# Nanobody mutations against a Lachnospiraceae FeoA domain

The target is a FeoA domain-containing protein from Lachnospiraceae.

Target sequence: MESLMNAKSGEVCTIKWMVGNPAVMDWIRGYDIEEGSQIQVIQQYSGSVIIGHGGVRLALDKTTAERIKI

Starting nanobody, numbered sequentially like the target: QVQLVESGGGLVQAGGSLRLSCAASGNIYSKRNMGWYRQTPGSQRELVATIFIEGDSTAGNTNYVDSVKGRFTISGDNAKNTVYLQMSSLKPEDTAVYYCNLLNIPGFGSRVDEYWGQGTQVTVSS

Predicted complex (target, then binder):
Amino acid sequence: MESLMNAKSGEVCTIKWMVGNPAVMDWIRGYDIEEGSQIQVIQQYSGSVIIGHGGVRLALDKTTAERIKI
Amino acid sequence: QVQLVESGGGLVQAGGSLRLSCAASGNIYSKRNMGWYRQTPGSQRELVATIFIEGDSTAGNTNYVDSVKGRFTISGDNAKNTVYLQMSSLKPEDTAVYYCNLLNIPGFGSRVDEYWGQGTQVTVSS
């Protein structure tokens, strides 16, 4: 099980596990992004990531990306 | 509003080179991701290359999909809010409409705004 912070740009990942700051994870879930969701890693930047899911793009900091397992 | 204008597409023989340009204008944030996507008829738009830009720094983090590594280079001229895709060793399978993309990033921990260009055709003949 690998952390999202280490994913490569262009990679399509399935989220296995999301456990971290509840407010942040709930914010992500508000975009219908949760365990089992497919996301694309658009950009990897020193552990921070930009992800895509459908028409939604989110910029996630390193701490958040570290707590999302793929 | 953000506008993106692509240029540099065209017809080229296999093994040849092209340089695509994308000039961005409008309300562009200090932090942004810019990139190139490509699409063939009947397929979804696929990511090609991205560059993260912060302020006037050209030391952006670049990322490429495996199929173009070593052949394509993305770069930026932040004084002009312009990114380039230098395409070398072109193959017929690189034939596609190439779209410029910009993500305006208010900050990490946020939803980002996405903008697209109209696309430029690249055709690589064998």
């Amino acid at each position: 099980m690998e952390s999202l912070m280490n994913a490569k740009s262009g990679e399509v990942c399935t989220i296995k596990w999301m456990v971290g700051n509840p407010a942040v994870m709930d914010w992500i879930r508000g975009y219908d992004i949760e365990e089992g969701s497919q996301i694309q890693v658009i950009q990897q930047y020193s552990g921070s990531v930009i992800i895509g899911h459908g028409g939604v793009r989110l910029a996630l900091d390193k701490t958040t990306a570290e707590r999302i397992k793929i | 509003q953000v506008q993106l204008v692509e240029s540099g597409g065209g017809l080229v023989q296999a093994g040849g080179s092209l340089r695509l340009s994308c000039a961005a204008s409008g309300n562009i944030y200090s932090k942004r991701n810019m990139g190139w996507y490509r699409q063939t008829p009947g397929s979804q738009r696929e990511l090609v290359a991205t560059i993260f830009i912060e302020g006037d720094s050209t030391a952006g983090n670049t990322n490429y999909v495996d199929s173009v590594k070593g052949r394509f280079t993305i770069s930026g001229d932040n004084a002009k809010n312009t990114v380039y895709l230098q395409m070398s060793s072109l193959k017929p399978e690189d034939t596609a409409v190439y779209y410029c993309n910009l993500l305006n990033i208010p900050g990490f921990g946020s939803r980002v705004d996405e903008y697209w260009g109209q696309g430029t055709q690249v055709t690589v003949s064998s």

All structures and binding effects described here are predicted by computation, and none has been measured.

## Mutant 1: N104→G/F108→L

The CDR3 pair N104→G/F108→L is predicted to be strongly deleterious compared with the starting design, which is the first reference. Binder N104 has no stable contact with the target, whereas F108 lies against target S48, A59, L60 and D61. The mutant yields no reliable model of the complex. Leucine may cover that patch less well than an aromatic ring, and glycine may loosen the loop, but the two effects cannot be separated. Neither mutation is kept.

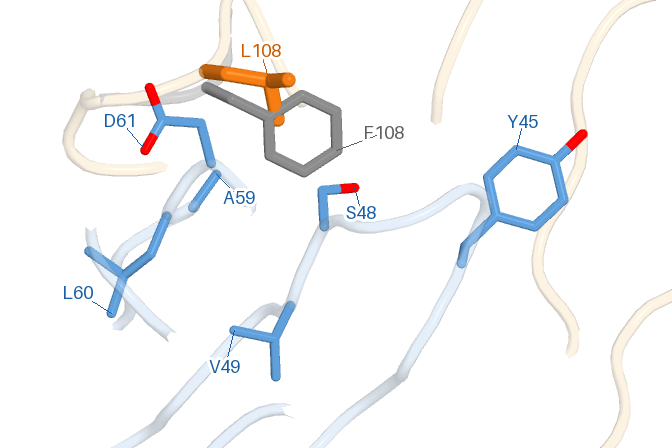
F108→L near target S48, A59, L60 and D61, with the old side chain in gray, the new one in orange and target residues in blue. These views use one predicted model apiece and draw its polar contacts as dashes; a bond that most other predictions lack is treated as absent in the text.

## Mutant 2: F52→H/E114→D

F52→H in CDR2, combined with E114→D in CDR3, underperforms the reference in silico. Binder F52 rests on target Q43 and Y45, and E114 forms a salt bridge with target R57. Histidine is more polar than phenylalanine, and aspartate has a shorter reach than glutamate. Either could matter, but the mutant's placement is too uncertain to tell. The reference stands.

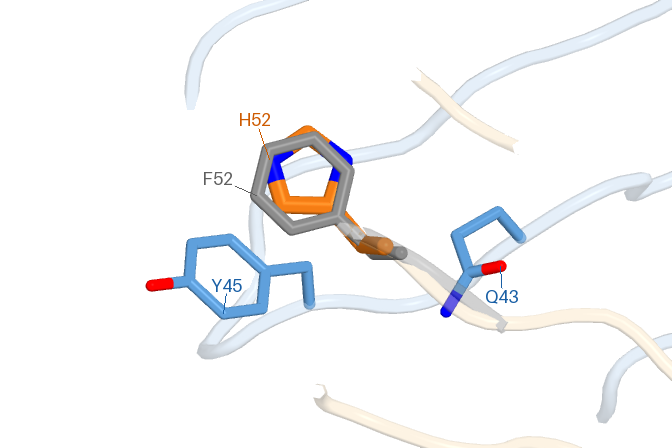
F52→H beside target Q43 and Y45.

## Mutant 3: V112→W

Predicted affinity is much lower with V112→W in CDR3. In the reference, V112 forms a backbone-to-backbone hydrogen bond with R57, on a target strand, and also packs against that residue. The mutant cannot be placed with confidence. A plausible inference is that the indole is too bulky to fit where the two backbones meet. Valine stays.

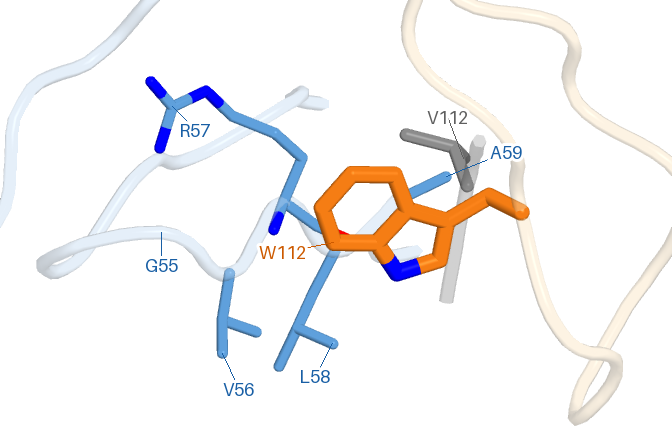
V112→W laid onto the earlier design's pose, with target residues G55 through A59.

## Mutant 4: N33→V/S110→V

N33→V in CDR1 and S110→V in CDR3 together have a positive predicted effect. Binder position 33 switches its packing from target I50 to Q43, while position 110 keeps its backbone hydrogen bond with target A59. Elsewhere, binder L47 meets target Q40, binder E54 gains a hydrogen bond to target Y45, and binder L103 leaves I50.

Valine favors an extended backbone, so V110 may steady the pairing with the target strand, although its share of the gain is unknown. This mutant becomes the reference.

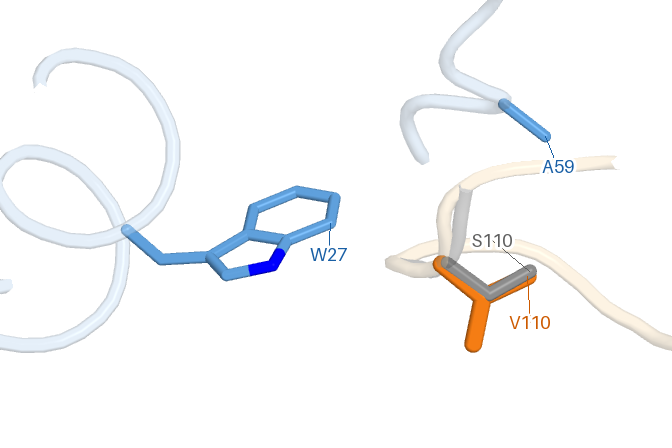
S110→V with target W27 and A59.

## Mutant 5: R111→H

The CDR3 mutation R111→H is predicted to be deleterious. Both side chains pack against Y31 on a target helix and L58 on a target strand, so a change of partners does not explain the loss. Arginine's long, flexible chain may fit that surface better than a short, rigid ring. R111 is retained.

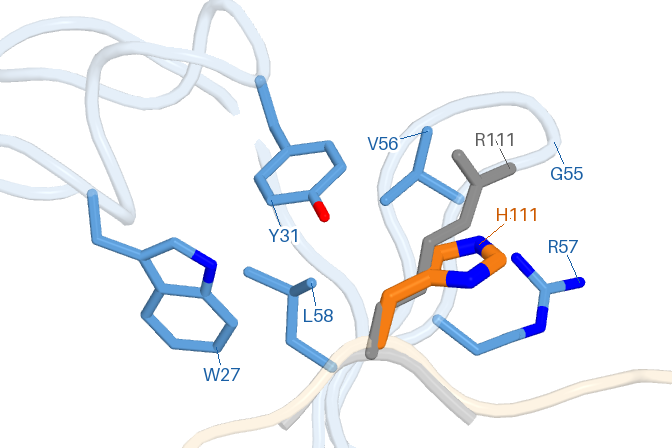
R111→H among target residues including W27, Y31 and L58.

## Mutant 6: G109→S/E114→D

With G109→S/E114→D, both in CDR3, predicted affinity falls sharply. Binder G109 shares a backbone hydrogen bond with target A59. Serine gives this up, instead touching target W27 and hydrogen bonding to the backbone and side chain of target D61. Binder D114 preserves the salt bridge to R57.

Binder F108 also loses target S48 and A59, and E54 loses its bond to Y45. New contacts do not compensate: binder V33 and L103 reach target I50, and binder D66 forms a salt bridge with target K8. The disturbed pairing around A59 is a possible cause, though the shorter acid at 114 may contribute. Both mutations are dropped.

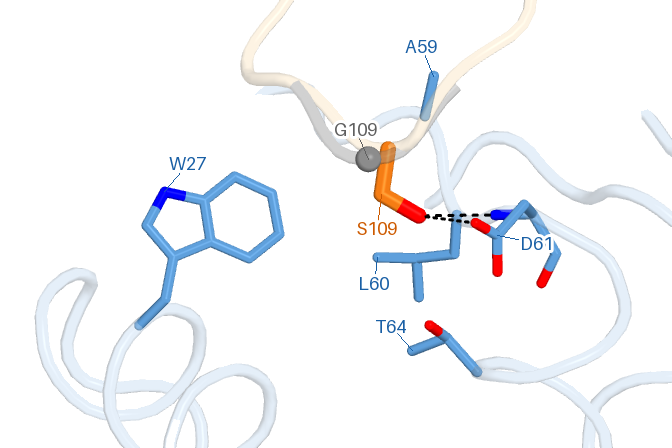
G109→S with target W27, A59, L60, D61 and T64.

## Mutant 7: I105→Q/F108→S

The CDR3 combination I105→Q/F108→S underperforms by a wide margin in silico. Binder I105 packs against target I50, but glutamine finds no lasting partner. S108 only grazes target A59, L60 and D61, where phenylalanine sits firmly. Binder L103 picks up I50 and V112 picks up A59, while the E54 bond to target Y45 disappears. Making two hydrophobic side chains polar probably sacrifices too much buried surface. The reference is unchanged.

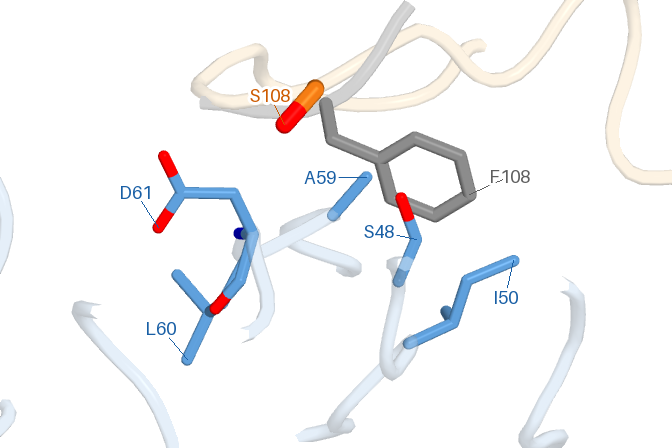
F108→S with target S48, I50, A59, L60 and D61.

## Mutant 8: G107→Y

G107→Y in CDR3 is predicted to be beneficial. Glycine and tyrosine alike make only marginal contact with target A59, so the contacts do not account for the gain. Replacing glycine may restrict the loop and help position the neighboring F108. Y107 joins the reference.

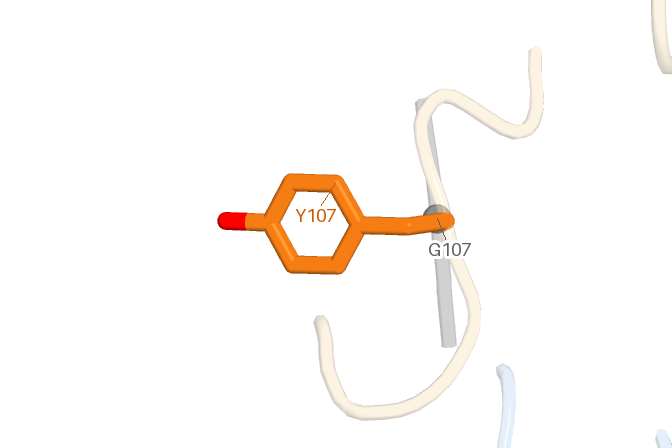
G107→Y, with no target residue close enough to be drawn.

## Mutant 9: F108→L/V110→S

The predicted effect of F108→L/V110→S in CDR3 is negative. Binder L108 still reaches target S48 and D61 but no longer covers A59 and L60. Restoring serine at 110 leaves the backbone bond to A59 intact. In the binder framework, N61 gains packing with target Y45 and N63 bonds to the backbone of target Q44, while binder E54 loses its bond to Y45. Leucine's smaller footprint offers one explanation, but the loss of V110 may also count. Neither change is adopted.

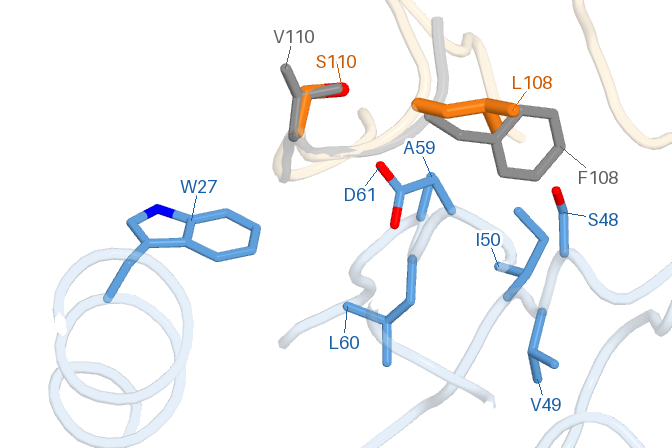
F108→L/V110→S with target residues including W27, S48, A59, L60 and D61.

## Mutant 10: F52→V

F52→V in CDR2 lowers predicted affinity. Valine touches the same target residues as phenylalanine, Q43 and Y45, so the contacts alone give no reason. A short, branched side chain presumably covers less of them. The reference keeps F52.

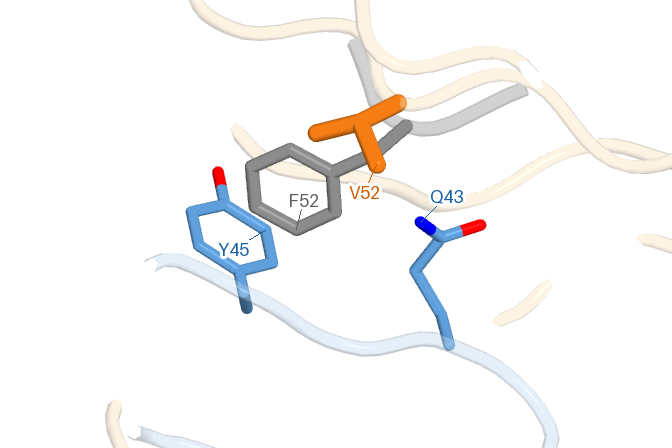
F52→V beside target Q43 and Y45.

## Mutant 11: G109→W/V112→D

G109→W/V112→D is predicted to be highly deleterious. These CDR3 positions form backbone hydrogen bonds with target A59 and R57, respectively, and the mutant has no dependable binding geometry. Tryptophan may crowd the space that glycine leaves open. Aspartate, despite the nearby positive charge of R57, is poorly suited to strand pairing and nonpolar packing. Either could be responsible, and both are discarded.

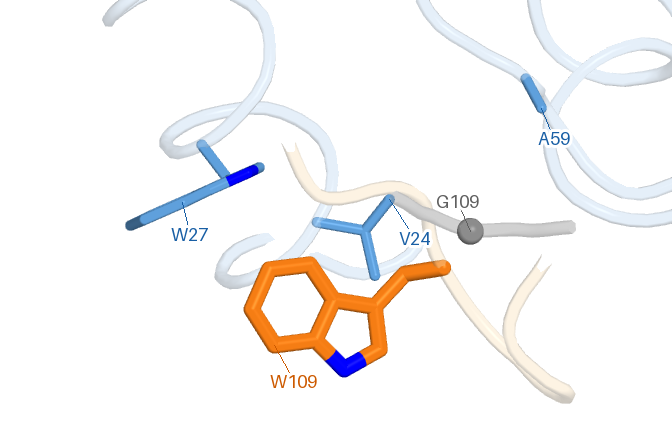
G109→W near target V24, W27 and A59.

## Mutant 12: F52→M/T58→Y

The CDR2 pair F52→M/T58→Y outperforms the reference in silico. Binder M52 preserves the packing on target Q43 and Y45, and binder position 58 has no persistent target contact as either threonine or tyrosine. Methionine is long and flexible enough that it may fit this surface where valine falls short. The contacts do not explain the gain, however, and Y58 could act indirectly. Both mutations are carried forward.

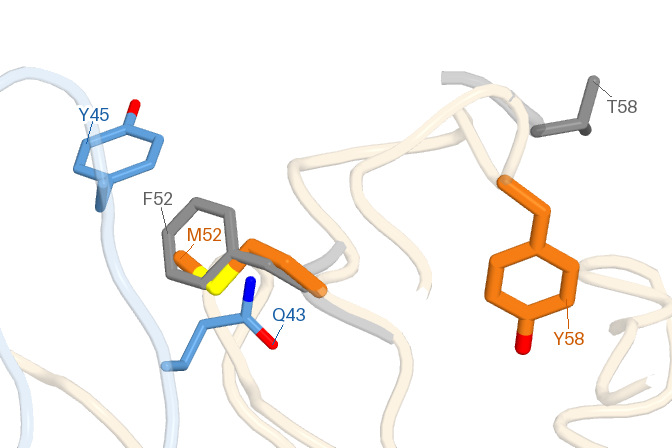
F52→M/T58→Y with target Q43 and Y45.

## Mutant 13: E114→W

E114→W in CDR3 has a large negative predicted effect. Tryptophan packs against target G55 and R57 and hydrogen bonds to the G55 backbone, and binder N61 gains a backbone hydrogen bond to target Q43. The salt bridge with R57, however, is gone. Since this is the only mutation, it suggests that the charge pair is worth more than the added contacts. E114 remains.

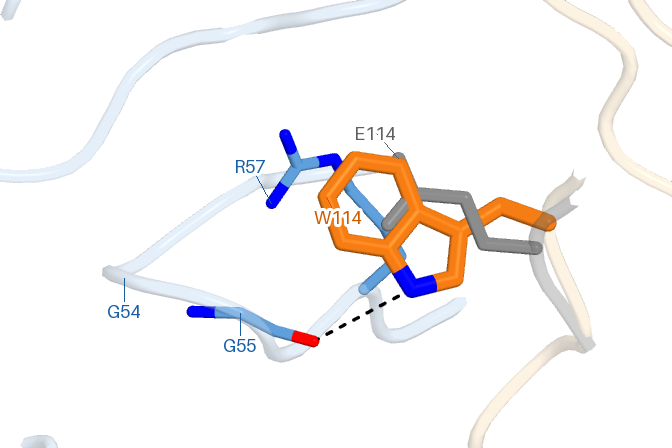
E114→W with target G54, G55 and R57.

## Mutant 14: Y107→G/V110→S

Predicted affinity is far lower for Y107→G/V110→S, which returns two CDR3 positions to their starting residues. Position 107 still only brushes target A59, and position 110 still bonds to its backbone. With contacts unchanged, the loss may reflect a more flexible loop. It agrees with the benefit of Y107 in mutant 8, but does not isolate the role of V110. The reference keeps both residues.

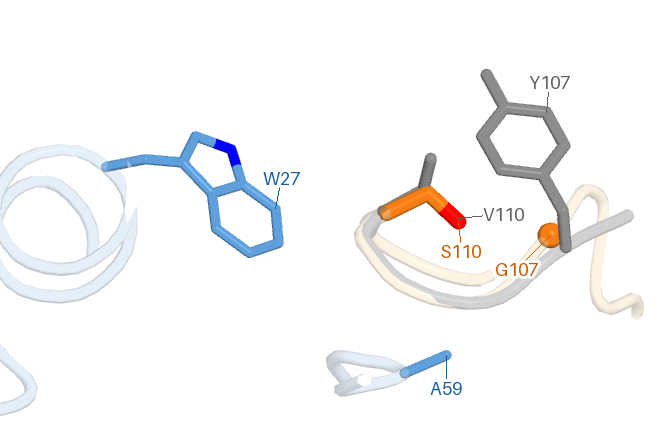
Y107→G/V110→S with target W27 and A59.

## Mutant 15: G109→N/V112→L

G109→N/V112→L in CDR3 raises predicted affinity. Binder N109 keeps the backbone bond to target A59. It also packs against target D61 and hydrogen bonds to that residue's backbone and side chain, as well as to T64 on a target helix. Binder L112 keeps the backbone bond to R57 and extends its packing from R57 alone to include target I50, L58 and A59.

Both mutations add contacts while preserving the strand pairing, in contrast to mutant 6, where S109 reaches D61 but loses A59. That is a likely reason for the gain, although neither mutation is tested alone. This mutant is the new reference.

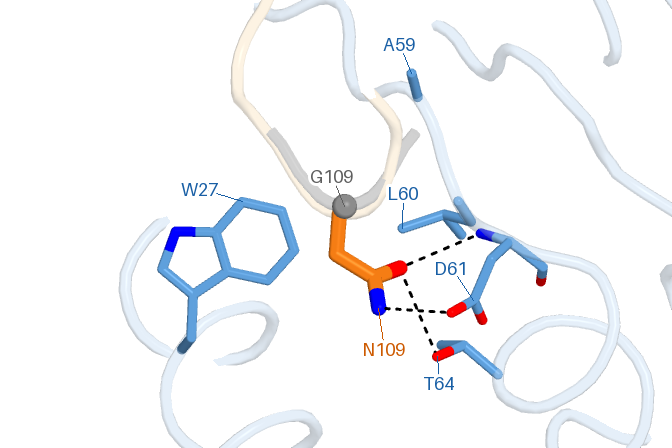
G109→N with target W27, A59, L60, D61 and T64.

## Mutant 16: F108→V/R111→S

F108→V/R111→S in CDR3 is predicted to be deleterious. In the reference, F108 spans target Y45, S48, A59, L60 and D61, of which valine retains only D61. Binder S111 touches and hydrogen bonds to target Y31 but loses L58. Binder E54 also disengages from Y45, and N109 loses its bond to T64. Shortening both side chains appears to remove more packing than the new hydrogen bond can replace. The reference holds.

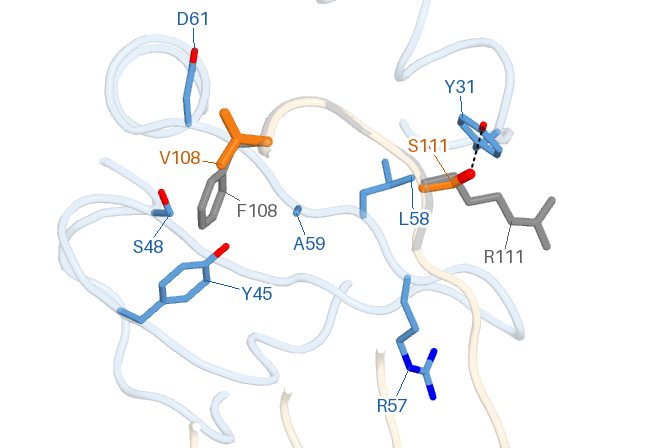
F108→V/R111→S with target residues including Y31, Y45, S48, L58, A59 and D61.

## Mutant 17: T50→L/N109→L

T50→L in CDR2 with N109→L in CDR3 greatly underperforms in silico. Binder T50 hydrogen bonds to target Q43, and the N109 amide serves target D61 and T64. A leucine side chain can form none of these bonds, which may explain the loss, but no trustworthy model of the complex is available to confirm it. Neither mutation is kept.

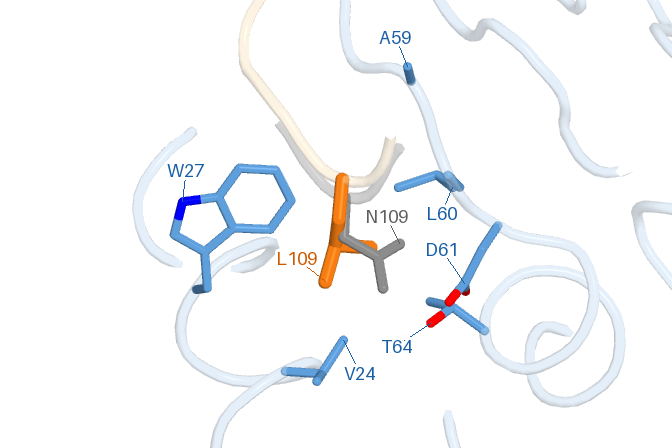
N109→L with target V24, W27, A59, L60, D61 and T64.

## The final design

Mutant 15 is the best design overall, with much higher predicted affinity than the start and a confidently modelled interface. It carries N33→V/F52→M/T58→Y/G107→Y/G109→N/S110→V/V112→L.

Final sequence: QVQLVESGGGLVQAGGSLRLSCAASGNIYSKRVMGWYRQTPGSQRELVATIMIEGDSYAGNTNYVDSVKGRFTISGDNAKNTVYLQMSSLKPEDTAVYYCNLLNIPYFNVRLDEYWGQGTQVTVSS

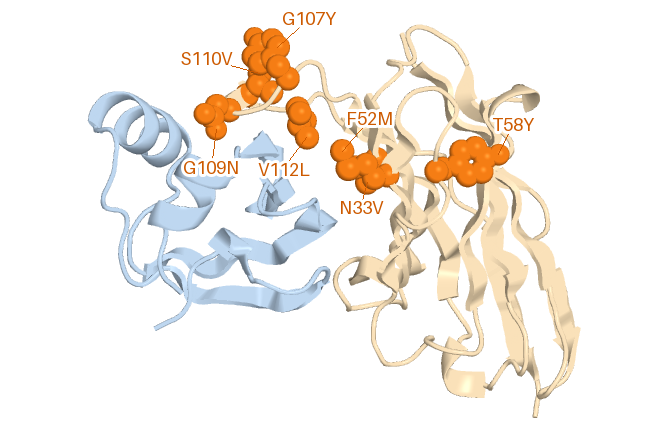
The final complex, with the target in pale blue, the binder in pale orange and side chains that differ from the start as orange spheres.

## What this target wants from a binder

The predictions favor a CDR3 that pairs with the target strand from R57 to A59, through the backbones of binder residues 109, 110 and 112. Around that pairing, they favor an aromatic ring at 108, a long arginine at 111 against target Y31 and L58, and glutamate at 114 for the salt bridge with R57. Binder L103 and I105 provide hydrophobic contact with target R57 and I50. Asparagine at 109, reaching D61 and T64, and a medium-sized aliphatic residue at 112 do well together. Tyrosine is favored over glycine at 107 despite making little contact.

A second patch centers on target Q43 and Y45. Here the best model uses packing from binder V33 and a sizeable hydrophobic residue at 52, with hydrogen bonds from T50, E54 and framework N63, which also reaches target S9. V33, M52, Y58 and V110 all enter as parts of pairs, so their individual value remains uncertain.

Single mutations argue against tryptophan at 112 or 114, histidine at 111 and valine at 52. Paired mutations also caution against shrinking F108, making 105 polar, placing an acid at 112, or putting bulky hydrophobic residues at 50 or 109. Overall, the predictions favor added contacts that leave the strand pairing, the F108 packing and the R57 salt bridge intact.